User: My target is a putative sensor protein kinase from Lactococcus lactis subsp. cremoris: MNLSEIHRIVYNICKKEYLYMKRKKDTLVNLNDTIKRVIEKVQPKIPQKISFDKELNATLHIDEVILKKIIRIFLENASKTADPKSVLKIALLRQGYSIDIAVSNEGVNFIYEEKKAISKLNLSDDTLETRTTIGLSLINEYAEACGAWFFLSDNFPSGNVFHLVFNQNQEKR

My starting design is a 63-residue minibinder: MTVEEALRIAIEHYGITDEEQKEDLRKAFERAREGKPGSIILSGPNVRDVSLLKRLLDLLQER

Backbone model:
């Protein structure tokens, strides 16, 4: 199987996920419980320990399937760009009237060009040999389906932070 | 609040110097003004102040 065929297969998989999320079904979702369930599924698949620093018991009216996909993508990408011996951190934070799900690592910081590629679908990029880039390309569509913002920023003293940010005015019933 | 006002505040606070990064941020703020969600990519030192971005997005949607 050549590289072009691999790109097409991965692109079609991501496209199918995109079409699914257009038919989302919102339910009342406990964020702590959902995060814990995603950690349980991801932890055996990556070398890093995942540390969950829960700060609040928050509930949103959203599609849990889409939420799980976003958190899984954050953890998988944080894992691929971090030292296998490091710890990945996920936090559930309230900042003013917003809820922020933040996944951070201590790996090498993305430069702006890499961050930009992450925020857009890019099937011709040589880095598409890693499935991570394609998964992150769909984050914008997944976040939009949840009514959330995606932020990608730097960690201190090094590393990356993936944020999914909900505005309280949009979600709570 | 206008897109240009929000952009000036964010550029100053986050120390953004790359012109392409500024233009990408402008597009995100334009989406916020339209009531649409989106994404923001920051390259720089002040990751702890995500609340500023959220505040600016909220203010843009009120106009």
């Amino acid at each position: 199987m050549n590289l072009s065929e691999i790109h097409r297969i991965v692109y079609n998989i991501c496209k199918k996920e995109y079409l699914y999320m257009k038919r989302k079904k919102d339910t009342l979702v406990n964020l702590n419980d959902t995060i814990k369930r995603v950690i349980e599924k991801v932890q055996p698949k990556i070398p890093q320990k995942i540390s969950f620093d829960k700060e609040l018991n928050a509930t949103l009216h959203i599609d849990e399937v889409i939420l799980k996909k976003i958190i899984r993508i954050f953890l998988e990408n944080a894992s691929k760009t971090a030292d296998p011996k490091s710890v990945l951190k996920i936090a559930l934070l309230r900042q003013g009237y917003s809820i922020d799900i933040a996944v951070s690592n201590e790996g090498v910081n993305f430069i702006y060009e890499e961050k930009k590629a992450i925020s857009k679908l890019n099937l011709s990029d040589d880095t598409l040999e890693t499935r991570t880039t394609i998964g992150l390309s769909l984050i914008n569509e997944y976040a939009e389906a949840c009514g959330a913002w995606f932020f990608l920023s730097d960690n201190f003293p090094s590393g990356n932070v993936f944020h999914l940010v909900f505005n309280q005015n949009q979600e709570k019933r | 609040m206008t897109v240009e006002e929000a952009l000036r505040i964010a550029i100053e606070h986050y120390g953004i110097t790359d012109e392409e990064q500024k233009e990408d941020l402008r597009k995100a703020f334009e989406r916020a003004r339209e009531g649409k969600p989106g994404s923001i990519i920051l390259s720089g030192p002040n990751v702890r102040d995500v609340s500023l971005l959220k505040r600016l997005l909220d203010l843009l949607q009120e106009r």

Where do they meet?

Expert: The binder's strand pairs with the target's sheet edge at Phe150 and Leu152. Its second and third helices cover target Trp149 and Phe151, and the second also reaches target Tyr112 and Lys116. All structures and outcomes here are computed, not measured.

User: Is the effect of the binder edit V50P on affinity positive, negative, or null?

Expert: Negative, by prediction. Like valine, proline rests against target Phe151 and His163, so the contacts don't explain the loss. It may strain the third helix.

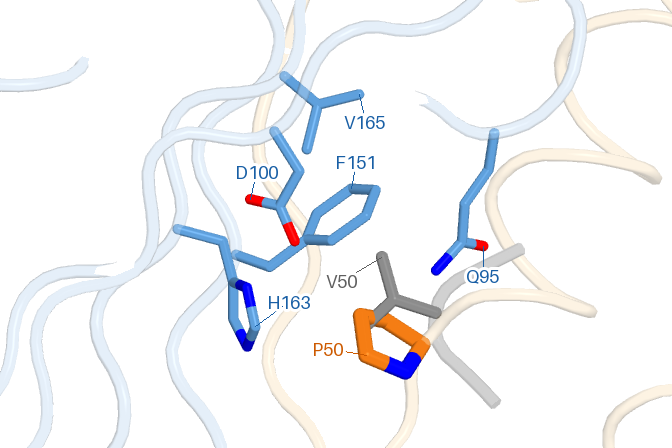
V50P, with the old side chain gray, the new one orange, and target residues including Phe151 and His163 blue. The close-ups each come from a single predicted structure, whose polar contacts are dashed; the description keeps to bonds found in a majority of the models.

User: K54S would impair recognition. True?

Expert: Not true; predicted recognition stays steady. In the third helix, Lys54 lies against target Val165, while serine only grazes that area. This contact appears dispensable.

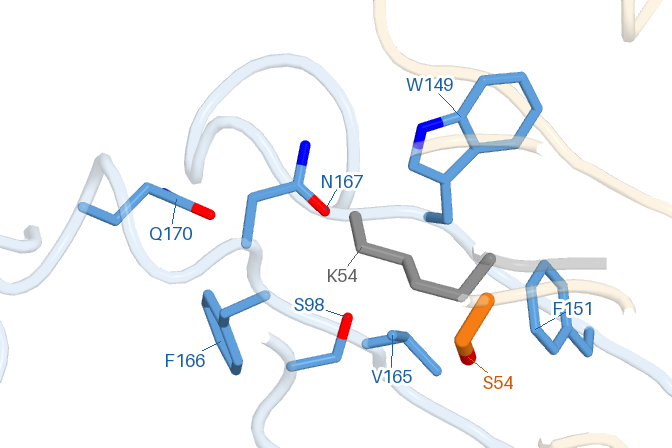
K54S with target Ser98, Phe151 and Val165.

User: Is the G38T candidate worth synthesizing for tighter binding?

Expert: No, it is predicted to bind worse. Gly38, in the loop before the binder's strand, forms a backbone hydrogen bond with target Phe150. The threonine candidate cannot be placed reliably, so its contacts are unknown.

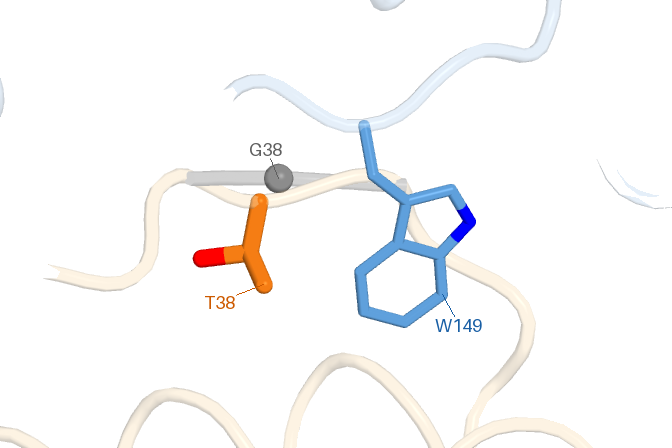
G38T with target Trp149.

User: My colleague thinks G38Q binds more poorly than the incumbent. Is that so?

Expert: Yes, the prediction agrees. Glutamine loses the backbone bond to target Phe150, binder Pro37 shifts from target Glu144 to Trp149, and binder Asp58 loses its bond to target Asn167. Both replacements suggest this loop needs glycine's small size or backbone freedom.

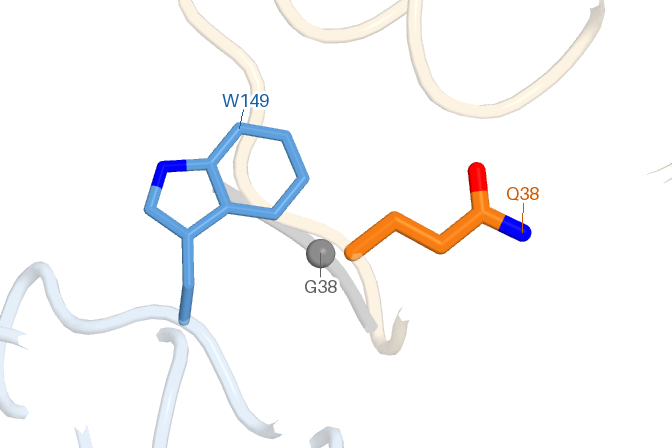
G38Q with target Trp149.

User: Would D24S be worth keeping?

Expert: Not especially; modelled binding barely changes. Asp24 in the second helix hydrogen-bonds to target Tyr112. Serine finds no lasting partner, and binder Ile41 and Ser43 also leave that ring, apparently at little cost.

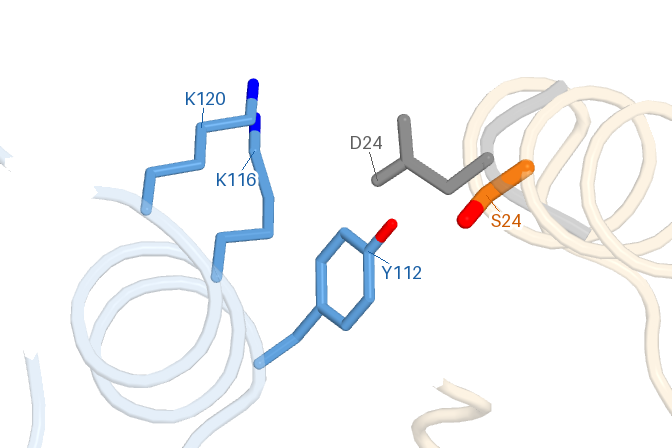
D24S with target Tyr112, Lys116 and Lys120.

User: Does L42Y compromise recognition?

Expert: Yes, predicted recognition suffers. The backbone of Leu42, in the binder's strand, hydrogen-bonds to target Lys115 and Leu152. Tyrosine leaves only glancing contacts, perhaps because its bulky ring displaces the strand.

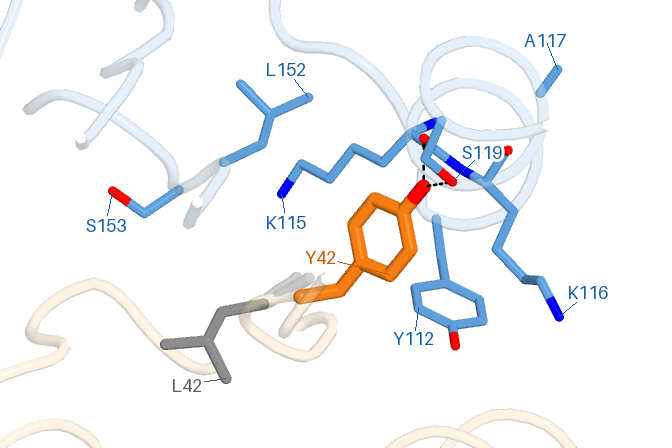
L42Y with target Tyr112, Lys115 and Leu152.

User: Is D24Y positive, negative, or null for affinity?

Expert: Null, as computed. Tyrosine gives up the bond to target Tyr112 and merely brushes Ser119. Among other shifts, binder Leu42 loses its bond to target Leu152, while binder Asp18 bonds to target Tyr112 and binder Glu20 pairs with target Lys120. Gains may offset losses.

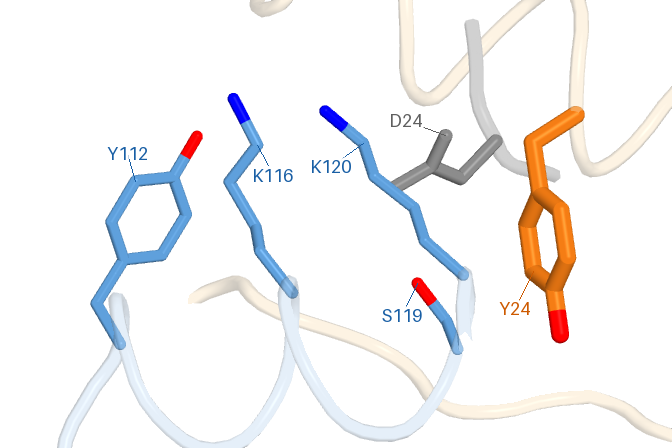
D24Y with target Tyr112, Ser119 and Lys120.

User: I40V would impair recognition. True?

Expert: Not true; recognition is expected to hold. Although shorter, valine preserves this strand position's packing against target Trp149 and Phe151 and its backbone bonds to Phe150 and Leu152.

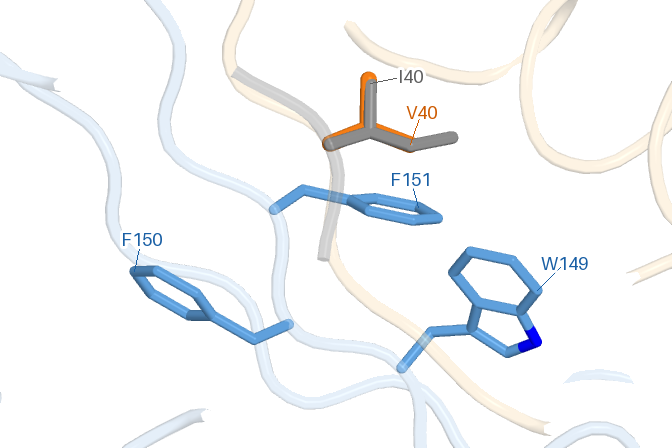
I40V with target Trp149, Phe150 and Phe151.

User: Is L42M worth making for tighter binding?

Expert: Probably not; predicted binding looks unchanged. Methionine retains the backbone bonds to target Lys115 and Leu152. A flexible chain seems to fit where tyrosine's ring does not.

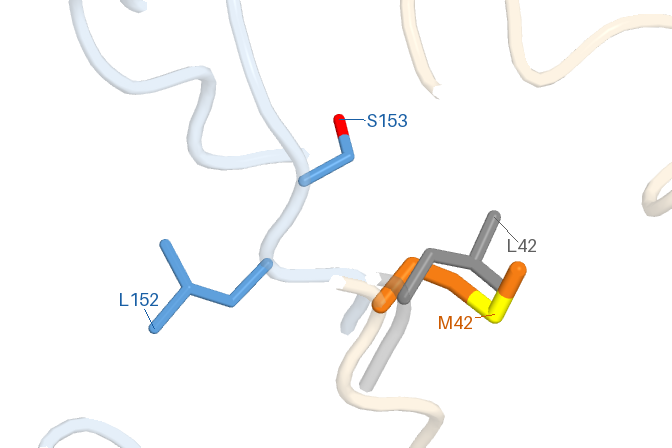
L42M with target Leu152 and Ser153.

User: Does V50E bind more poorly than the incumbent, as my colleague thinks?

Expert: No, modelled binding is comparable. Glutamate keeps valine's contacts with target Phe151 and His163 and adds hydrogen bonds to Ser153 and His163. The cost of partly burying a charge may cancel that gain. The starting design remains the incumbent.

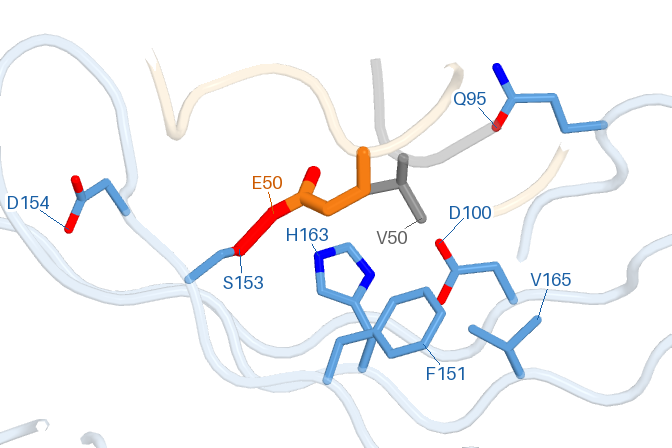
V50E with target Phe151, Ser153 and His163.

User: Would D58Q be worth keeping?

Expert: Yes, predicted binding improves, and this candidate becomes the incumbent. In the third helix, Asp58 hydrogen-bonds to target Asn167, whereas glutamine bonds to target Ser98. A longer, neutral side chain may suit this polar rim because it sheds water more cheaply.

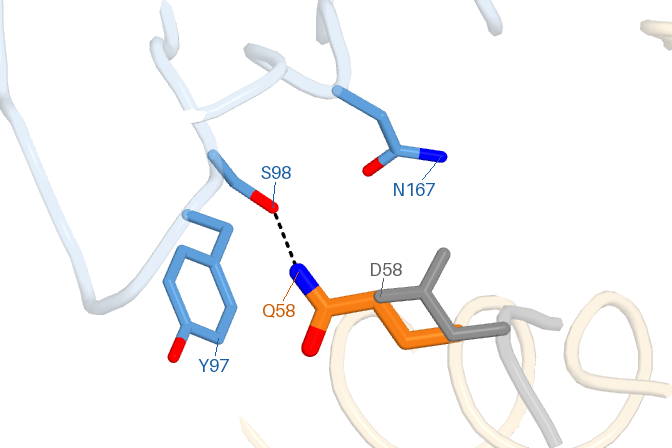
D58Q with target Tyr97, Ser98 and Asn167.

User: Does adding V47L compromise recognition?

Expert: Yes, computed recognition declines. In the loop after the binder's strand, valine and leucine both touch target Asp154. The contacts give no explanation, though extra bulk might crowd the loop.

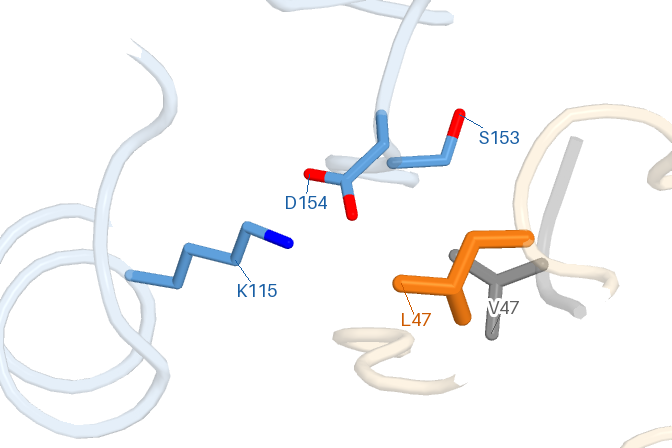
V47L with target Lys115, Ser153 and Asp154.

User: Is V50Y positive, negative, or null?

Expert: Negative for predicted affinity. Tyrosine keeps target Phe151 and bonds to Ser153 but leaves His163, while binder Val47 loses target Asp154. The large ring may push the neighboring loop away.

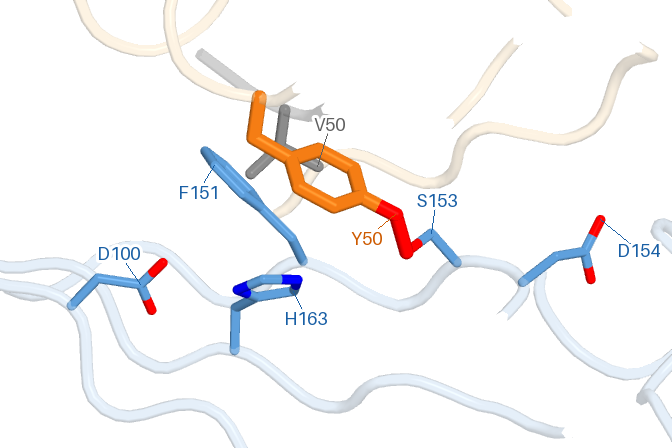
V50Y with target Phe151, Ser153, Asp154 and His163.

User: E20G would impair recognition. True?

Expert: Not true; modelled recognition stays level. Glu20 in the second helix forms a salt bridge with target Lys116, while glycine only skims target Tyr112. The bridge may contribute little, as is common when water competes for the charges.

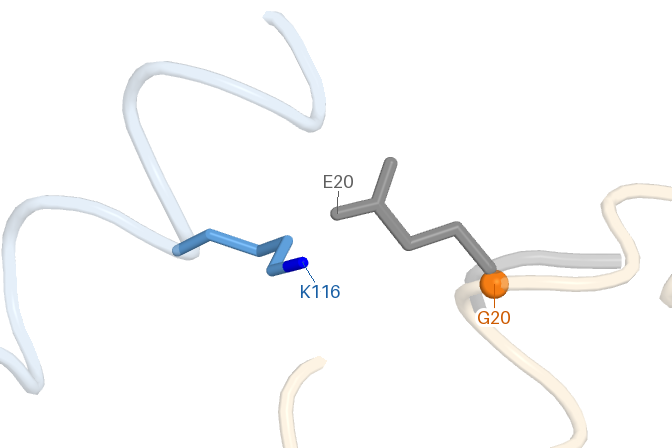
E20G with target Lys116.

User: Is E20F worth synthesizing for tighter binding?

Expert: Probably not; expected binding is about the same. Phenylalanine also forfeits the bridge and hardly reaches target Tyr112, so its ring appears to find no useful pocket.

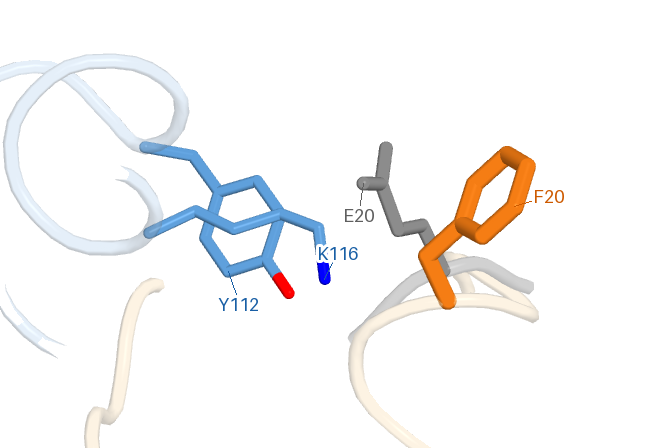
E20F with target Tyr112 and Lys116.

User: My colleague expects V47A to bind more poorly than the incumbent. Your opinion?

Expert: It is predicted to bind more strongly, and becomes the incumbent with D58Q retained. Alanine still touches target Asp154, although binder Gln58 loses its bond to target Ser98. Those contacts don't explain the gain, but alongside leucine's result it suggests that a smaller side chain lets the loop settle better.

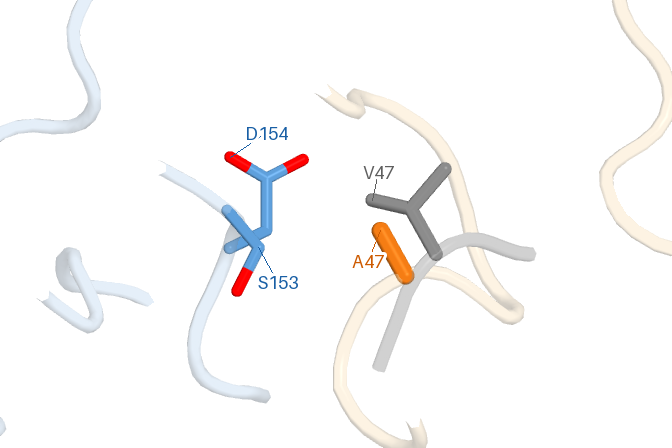
V47A with target Ser153 and Asp154.

User: Would Q61E be worth keeping?

Expert: Yes, computed binding improves, so it joins the incumbent. Near the end of the third helix, Gln61 hydrogen-bonds to target Asn167, while glutamate only brushes Asn167 and Trp149. However, binder Gln58 and the backbone of binder Lys54 now bond to that asparagine, and binder Pro37 gains contact with target Trp149. The benefit may therefore come from a small repositioning.

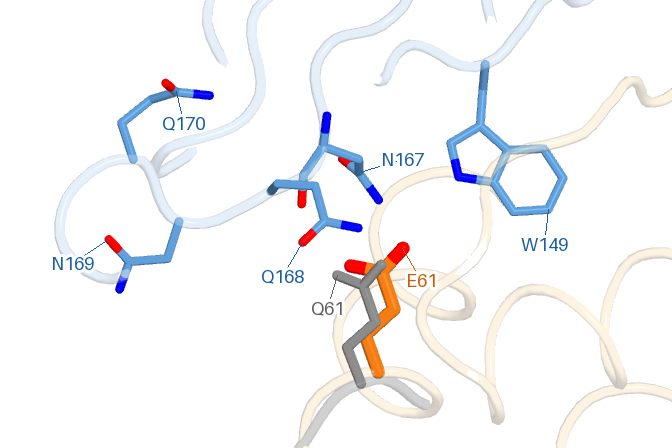
Q61E with target Trp149 and Asn167.

User: Which candidate is best overall?

Expert: V47A/D58Q/Q61E has a confidently modelled interface and is predicted to bind far better than the start: MTVEEALRIAIEHYGITDEEQKEDLRKAFERAREGKPGSIILSGPNARDVSLLKRLLQLLEER

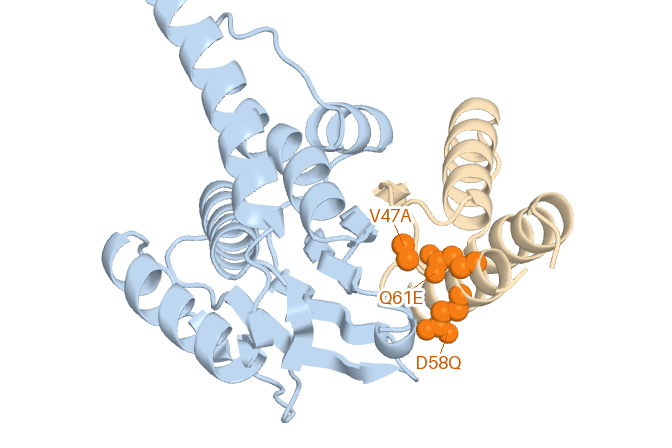
The final complex, with the target pale blue, the binder pale orange, and the V47A/D58Q/Q61E side chains as orange spheres.

User: What does this target want from a binder?

Expert: The predictions favor extending its sheet, with the backbones of binder Gly38, Ile40 and Leu42 bonded to target Phe150 and Leu152. Around that pairing, nonpolar binder residues Ala28, Ala32, Pro37, Ile40, Val50, Leu53 and Leu57 cover target Trp149 and Phe151, though most of these are untested by edits.

On the binder, they favor glycine at 38, isoleucine or valine at 40, leucine or methionine at 42, a small alanine at 47, and valine or glutamate at 50. Near target Asn167, they favor glutamine at binder position 58 together with glutamate at 61. Binder positions 20, 24 and 54 tolerate the replacements tried without benefiting.

They argue against replacing binder Gly38, enlarging position 47, placing tyrosine at 42 or 50, or putting proline at 50.